Student: A valine on a helix of the target, a HAD domain-containing protein from Agromyces, sits among arginines where a nanobody is modelled to dock. Both chains are numbered sequentially, without an antibody scheme.

The target sequence is: MKLTRILLDIDGTLTSPGAASVWGGELQKATIFVAPYSRADEARIIVEWSPRAIDAIRRIAVRPDVAVAWFSTWGAQAHSVFAPLVGLPEIRYAVLPPNDPLAQTAAWKYVAIADEIFRGSPPLIVIDDRLDDSVLAGIRARAREFGSRFHVVRPDPMVGITPGEVDRITAWVERD

The starting nanobody is: EVQLVESGGGLVQAGGSLRLSCVASGITISRRVMAWYRQPPGNERDWVATIHLGLTLYADSVKGRFTVSRDNAKNTLYLQMNSLEPEDTATYYCWDKLSDIWGQGTLVTVSS

How do they meet?

Tutor: Every structure and binding effect here comes from computer prediction, not laboratory measurement. That valine is the target's Val62, touched by the binder's Val33 in CDR1 and His52 and Leu55 in CDR2. Nearby, a target loop running through Pro89, Glu90, Ile91 and Arg92 meets CDR1 and CDR3. Each candidate is built on the best design so far, which we call the baseline, and compared with it.

Student: The binder's Leu55 rests against target Arg58, Arg59 and Val62. If the L55I candidate were made, would it be expected to lose grip?

Tutor: Yes, its predicted grip loosens, and it has no reliable docked position. Isoleucine is just as greasy but branches closer to the backbone, which may fit poorly among these neighbours. Leu55 stays.

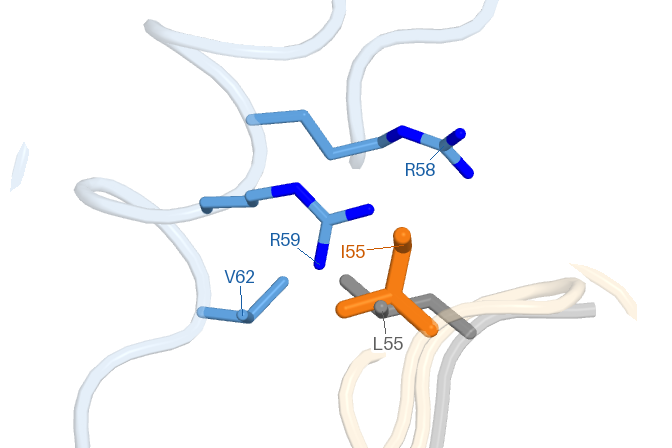
The L55I swap near target Arg58, Arg59 and Val62, with the old side chain gray, the new one orange and target residues blue. Throughout, dashed lines are the polar contacts of just the one model drawn; only those that persist from model to model count as bonds in the text.

Student: The binder's Arg31 touches target Pro84, its Leu57 grazes target Arg59 and Val62, and its Lys97 in CDR3 hydrogen-bonds to the target backbone at Arg63 and Val66. If R31K/L57D/K97W were the only difference from the baseline, would predicted binding remain the same?

Tutor: No, it is predicted to decrease, and the placement becomes uncertain. Tryptophan cannot reproduce lysine's bonding, and aspartate brings a charge near a hydrophobic spot. Either could hurt, but the swaps come together, so none takes the blame alone.

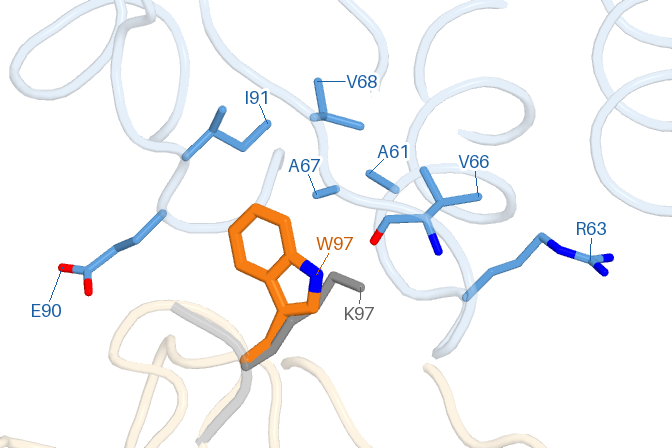
K97W, with the candidate laid onto the baseline pose, near target Ala61, Arg63, Val66 and Ile91.

Student: In CDR3, Leu98 lies against target Glu90, Ile91 and Arg92. Would L98F likely compromise the binder's hold?

Tutor: Unlikely; the hold is predicted to tighten. Phe98 keeps those contacts, reaches target His79 and makes a backbone hydrogen bond to target Arg92. The broader ring probably covers this patch more fully. This candidate becomes the baseline.

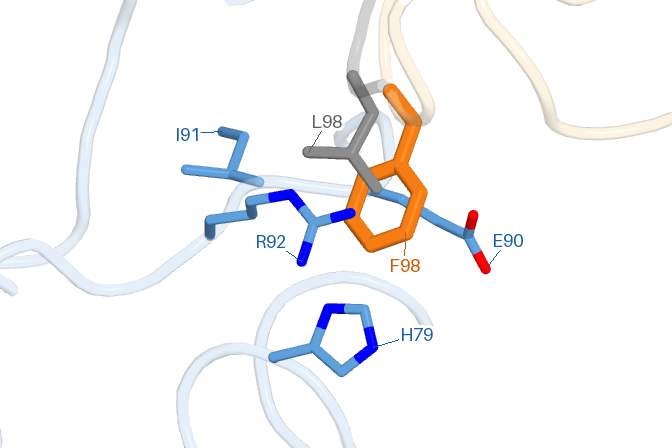
L98F beside target His79, Glu90, Ile91 and Arg92.

Student: Leu57 in CDR2 only brushes target Arg59 and Val62. Would the L57Y candidate lose grip in the prediction?

Tutor: Yes, its modelled grip loosens greatly, and no convincing pose emerges. The larger ring may be hard to accommodate with CDR2 as it stands, though there are no new contacts to confirm that.

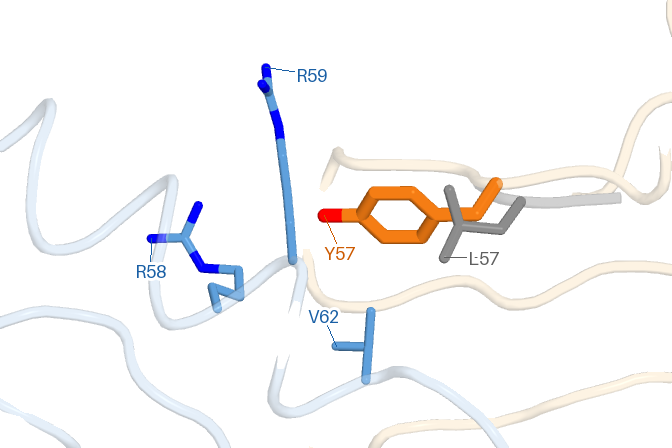
L57Y near target Arg58, Arg59 and Val62.

Student: In this baseline, Arg31 of CDR1 just skims target Pro89. With R31G as the only difference, would computed binding remain the same?

Tutor: No, computed binding decreases, and the docking is unreliable. So faint a contact hardly explains the loss. Glycine may make the loop too flexible.

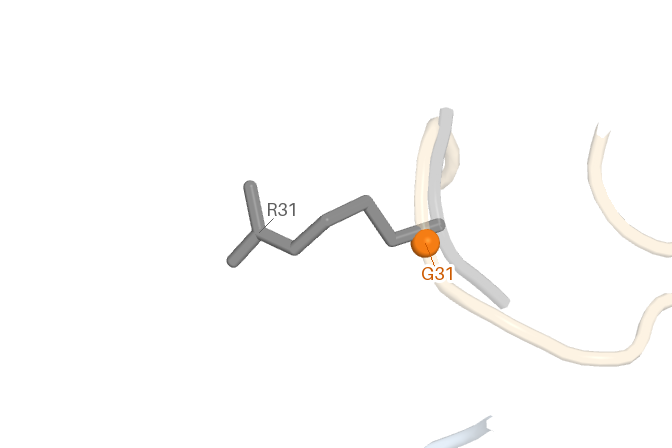
R31G, with no target residue close enough to be drawn.

Student: The binder's Val33 touches target Val62 and Pro89. Its His52 touches those too, along with target Leu88, and hydrogen-bonds to target Arg58. Its Phe98 covers target His79 and Glu90 through Arg92. Would V33I/H52I/F98I likely compromise the hold?

Tutor: Yes, the predicted hold weakens, and the binder adopts a different pose. Its Ile52 now meets target Val111 and Ala114, its Ile33 barely reaches that same valine, and its Ile98 has no lasting contact. Losing both rings may spoil the match to the original site, but no swap is isolated.

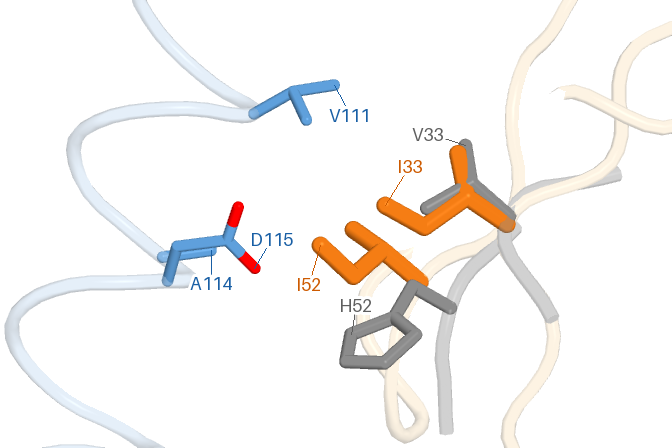
H52I and V33I, with the old binder laid onto the new pose, near target Val111, Ala114 and Asp115.

Student: Arg32 in CDR1 lies against target Glu90 and forms a salt bridge with it. If R32G were made, would it be expected to lose grip?

Tutor: Yes, the predicted grip loosens sharply, leaving no dependable pose. Glycine removes both the positive charge and the long side chain, so the pairing with that glutamate probably matters. Added loop flexibility could contribute too.

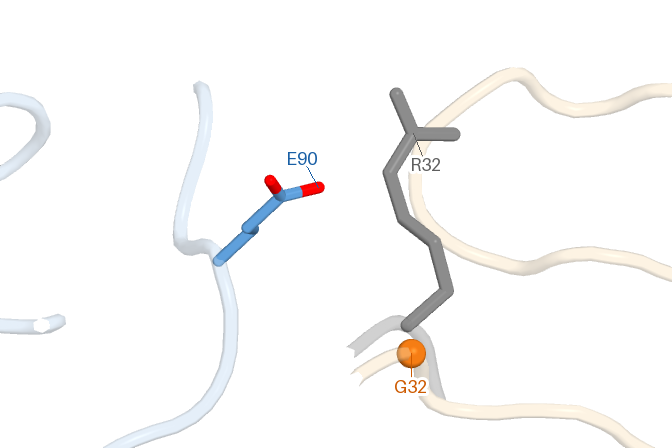
R32G beside target Glu90.

Student: Leu53 in CDR2 makes only glancing contact with target Arg58 and Gly87. If L53R were the only difference, would predicted binding remain the same?

Tutor: No, it is predicted to increase. Arg53 still only grazes the same residues, so the contacts don't explain the gain. A charged side chain may simply suit this edge position better than a greasy one. The baseline now carries L53R/L98F.

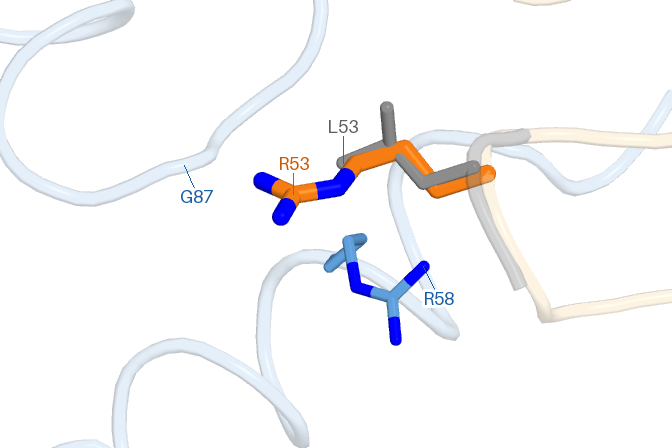
L53R near target Arg58 and Gly87.

Student: The binder's Val33 sits on target Val62 and Pro89, its Thr50 brushes that valine, and its Phe98 fills the patch by target His79 and Arg92. Would V33F/T50F/F98I likely compromise the hold?

Tutor: Yes, the computed hold is far weaker, with no trustworthy placement. Two new rings may crowd the space around target Val62 while CDR3 loses a useful one, though their effects can't be separated.

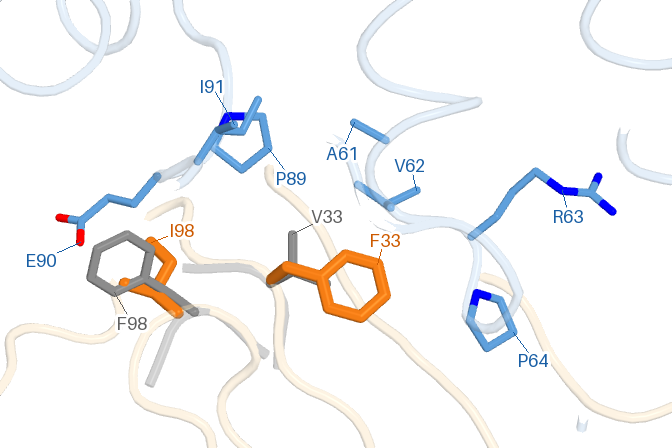
F98I and V33F, with the candidate laid onto the baseline pose, near target Val62, Pro89, Glu90 and Ile91.

Student: Now the binder's Arg31 and Arg32 both form salt bridges with target Glu90, and Arg31 also touches target Pro84. Ser99 in CDR3 skims target Arg92. Would the R31V/R32L/S99V candidate lose grip in the prediction?

Tutor: Yes, its predicted grip loosens greatly, and it finds no clear pose. Hydrophobic side chains cannot pair with the glutamate's charge. That reading agrees with R32G, although any of these swaps could contribute.

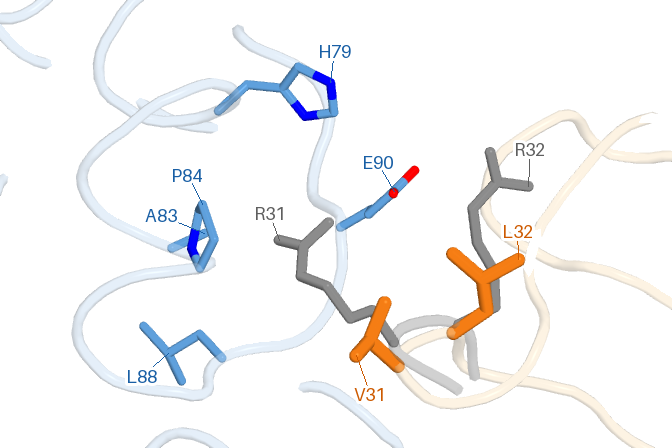
R31V and R32L, with the candidate laid onto the baseline pose, near target His79, Pro84 and Glu90.

Student: The binder's Leu55 still rests on target Arg58, Arg59 and Val62. If L55I were the only difference from the present baseline, would modelled binding remain the same?

Tutor: No, modelled binding decreases. Ile55 keeps the two arginines but loses the valine. Elsewhere, the binder's Thr50 settles against target Val62, and its Arg31 leaves target Pro84. Leucine's shape seems to suit this version of CDR2 better.

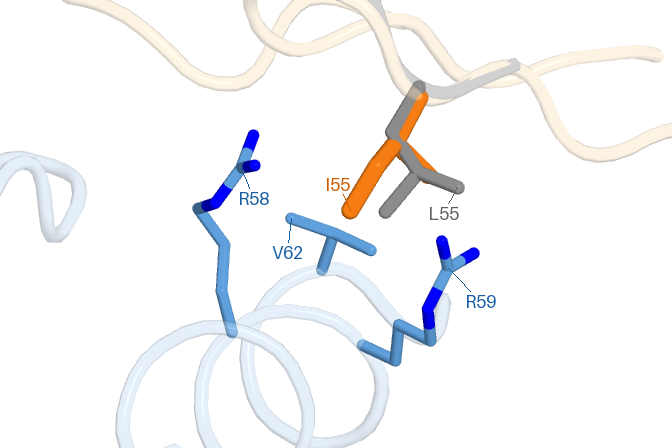
L55I beside target Arg58, Arg59 and Val62.

Student: The binder's Leu57 now sits against target Val62. Would L57Y likely compromise the hold on this baseline?

Tutor: Yes, the predicted hold is again much weaker, and the pose is unresolved. Adding Arg53 to the binder apparently does not help the loop accommodate tyrosine.

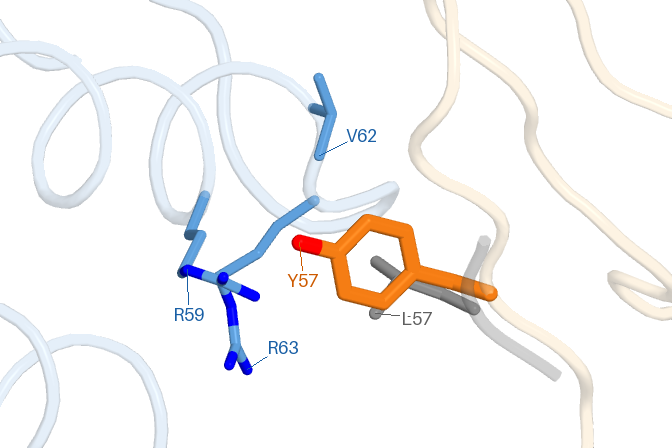
L57Y near target Arg59, Val62 and Arg63.

Student: L57P replaces that same leucine on target Val62. Would this candidate be expected to lose grip?

Tutor: Yes, its computed grip loosens. The binder's Pro57 keeps no steady contact with the target. Proline probably lacks the reach, and it may also distort the local backbone.

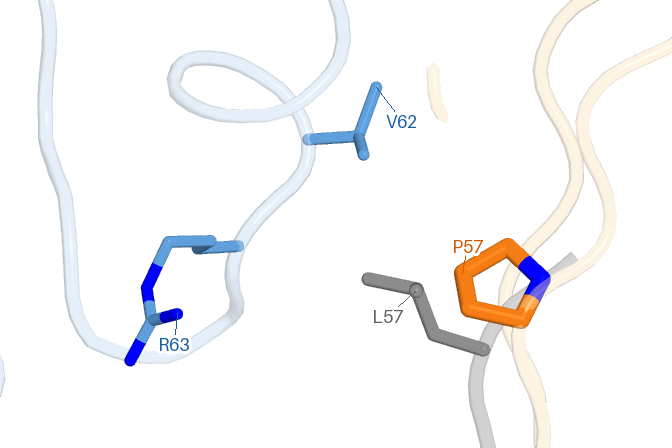
L57P near target Val62 and Arg63.

Student: The binder's His52 hydrogen-bonds to target Arg58 and lies against it, Val62 and Pro89. Its Leu55 touches target Arg58, Arg59 and Val62, and its Leu57 shares that valine. If H52F/L55I/L57Y were the only difference, would predicted binding remain the same?

Tutor: No, it is predicted to increase greatly, and this becomes the baseline. Phe52 gives up the hydrogen bonds but nestles against target Arg58, Val62, Leu88 and Pro89. Ile55 keeps leucine's partners. Tyr57 hydrogen-bonds to the backbone of target Arg59 and lies along target Val62, Arg63 and Pro64. The binder's Thr50 also closes onto target Val62, while its Arg31 leaves target Pro84.

L55I and L57Y each hurt alone, so their effect depends on their neighbours. Perhaps phenylalanine seats CDR2 so that both fit, but H52F never appears alone, and the credit belongs to the combination.

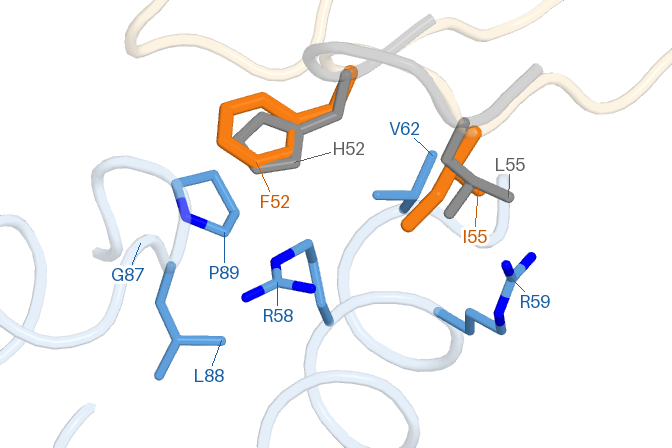
H52F and L55I near target Arg58, Arg59, Val62, Leu88 and Pro89.

Student: The binder's Phe52 and Ile55 both touch target Arg58 and Val62, while its Phe98 lies by target His79 and Glu90 through Arg92. Would F52N/I55P/F98I likely compromise the hold?

Tutor: Yes, the modelled hold weakens severely, with no credible docking. These swaps remove hydrophobic surface from both patches at once, a plausible cause that can't be pinned on one position.

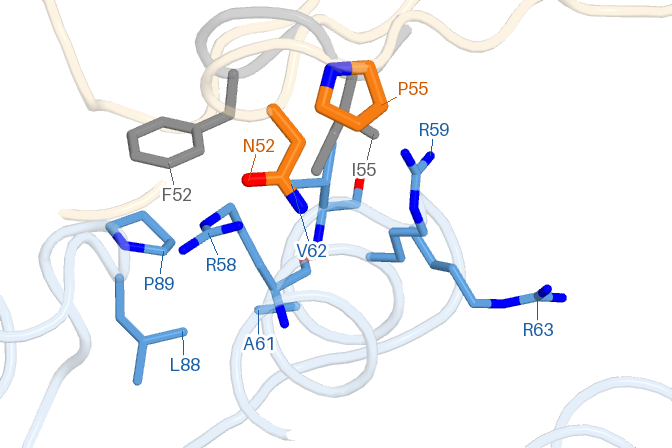
F52N and I55P, with the candidate laid onto the baseline pose, near target Arg58, Arg59, Val62 and Pro89.

Student: The binder's Phe52 spans from target Arg58 and Val62 to Leu88 and Pro89. If F52T were made, would it be expected to lose grip?

Tutor: Yes, its predicted grip loosens greatly, and its position is uncertain. Threonine is probably too small to bridge the target's helix and loop, as the rings of histidine and phenylalanine do. Phe52 stays.

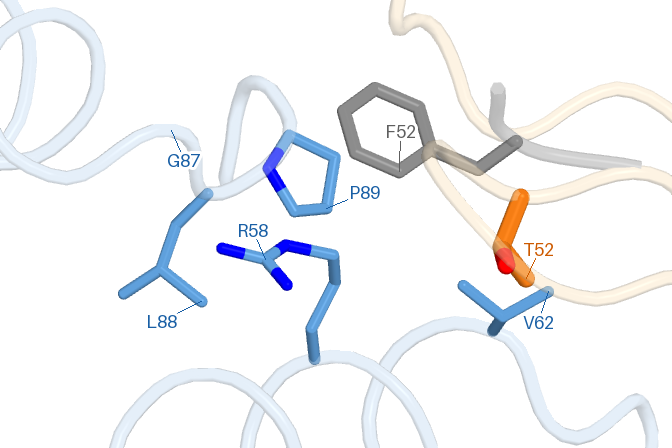
F52T near target Arg58, Val62, Leu88 and Pro89.

Student: Which design comes out best overall?

Tutor: The one carrying H52F/L53R/L55I/L57Y/L98F. Its predicted binding is far better than the starting design's, and its interface is modelled with confidence.

Its sequence is: EVQLVESGGGLVQAGGSLRLSCVASGITISRRVMAWYRQPPGNERDWVATIFRGITYYADSVKGRFTVSRDNAKNTLYLQMNSLEPEDTATYYCWDKFSDIWGQGTLVTVSS

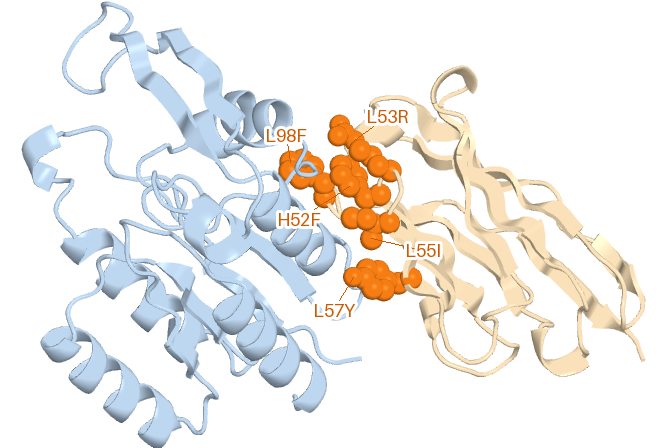
The whole final complex, with the target pale blue, the binder pale orange and the side chains that differ from the start as orange spheres.

Student: What does this target want from a binder?

Tutor: The predictions favor a hydrophobic cover over target Val62, made by the binder's Val33, Thr50, Phe52, Ile55 and Tyr57, with a ring at position 52 reaching across to target Pro89. They favor another aromatic ring at binder position 98, by target His79 and Ile91, and arginines at binder positions 31 and 32 facing target Glu90. Arginine is also preferred over leucine at binder position 53, for unclear reasons. The binder's Lys97 bonds to the target backbone at Ala61, Arg63 and Val66, and its framework Trp47 rests on target Met1 and Pro64, though no candidate isolates either role.

The predictions disfavor glycine at binder position 31 or 32, threonine at 52 and proline at 57, as well as every combination here that puts isoleucine at 98. Among these candidates, they favor Ile55 and Tyr57 only together with Phe52, so those CDR2 positions are best designed as a set.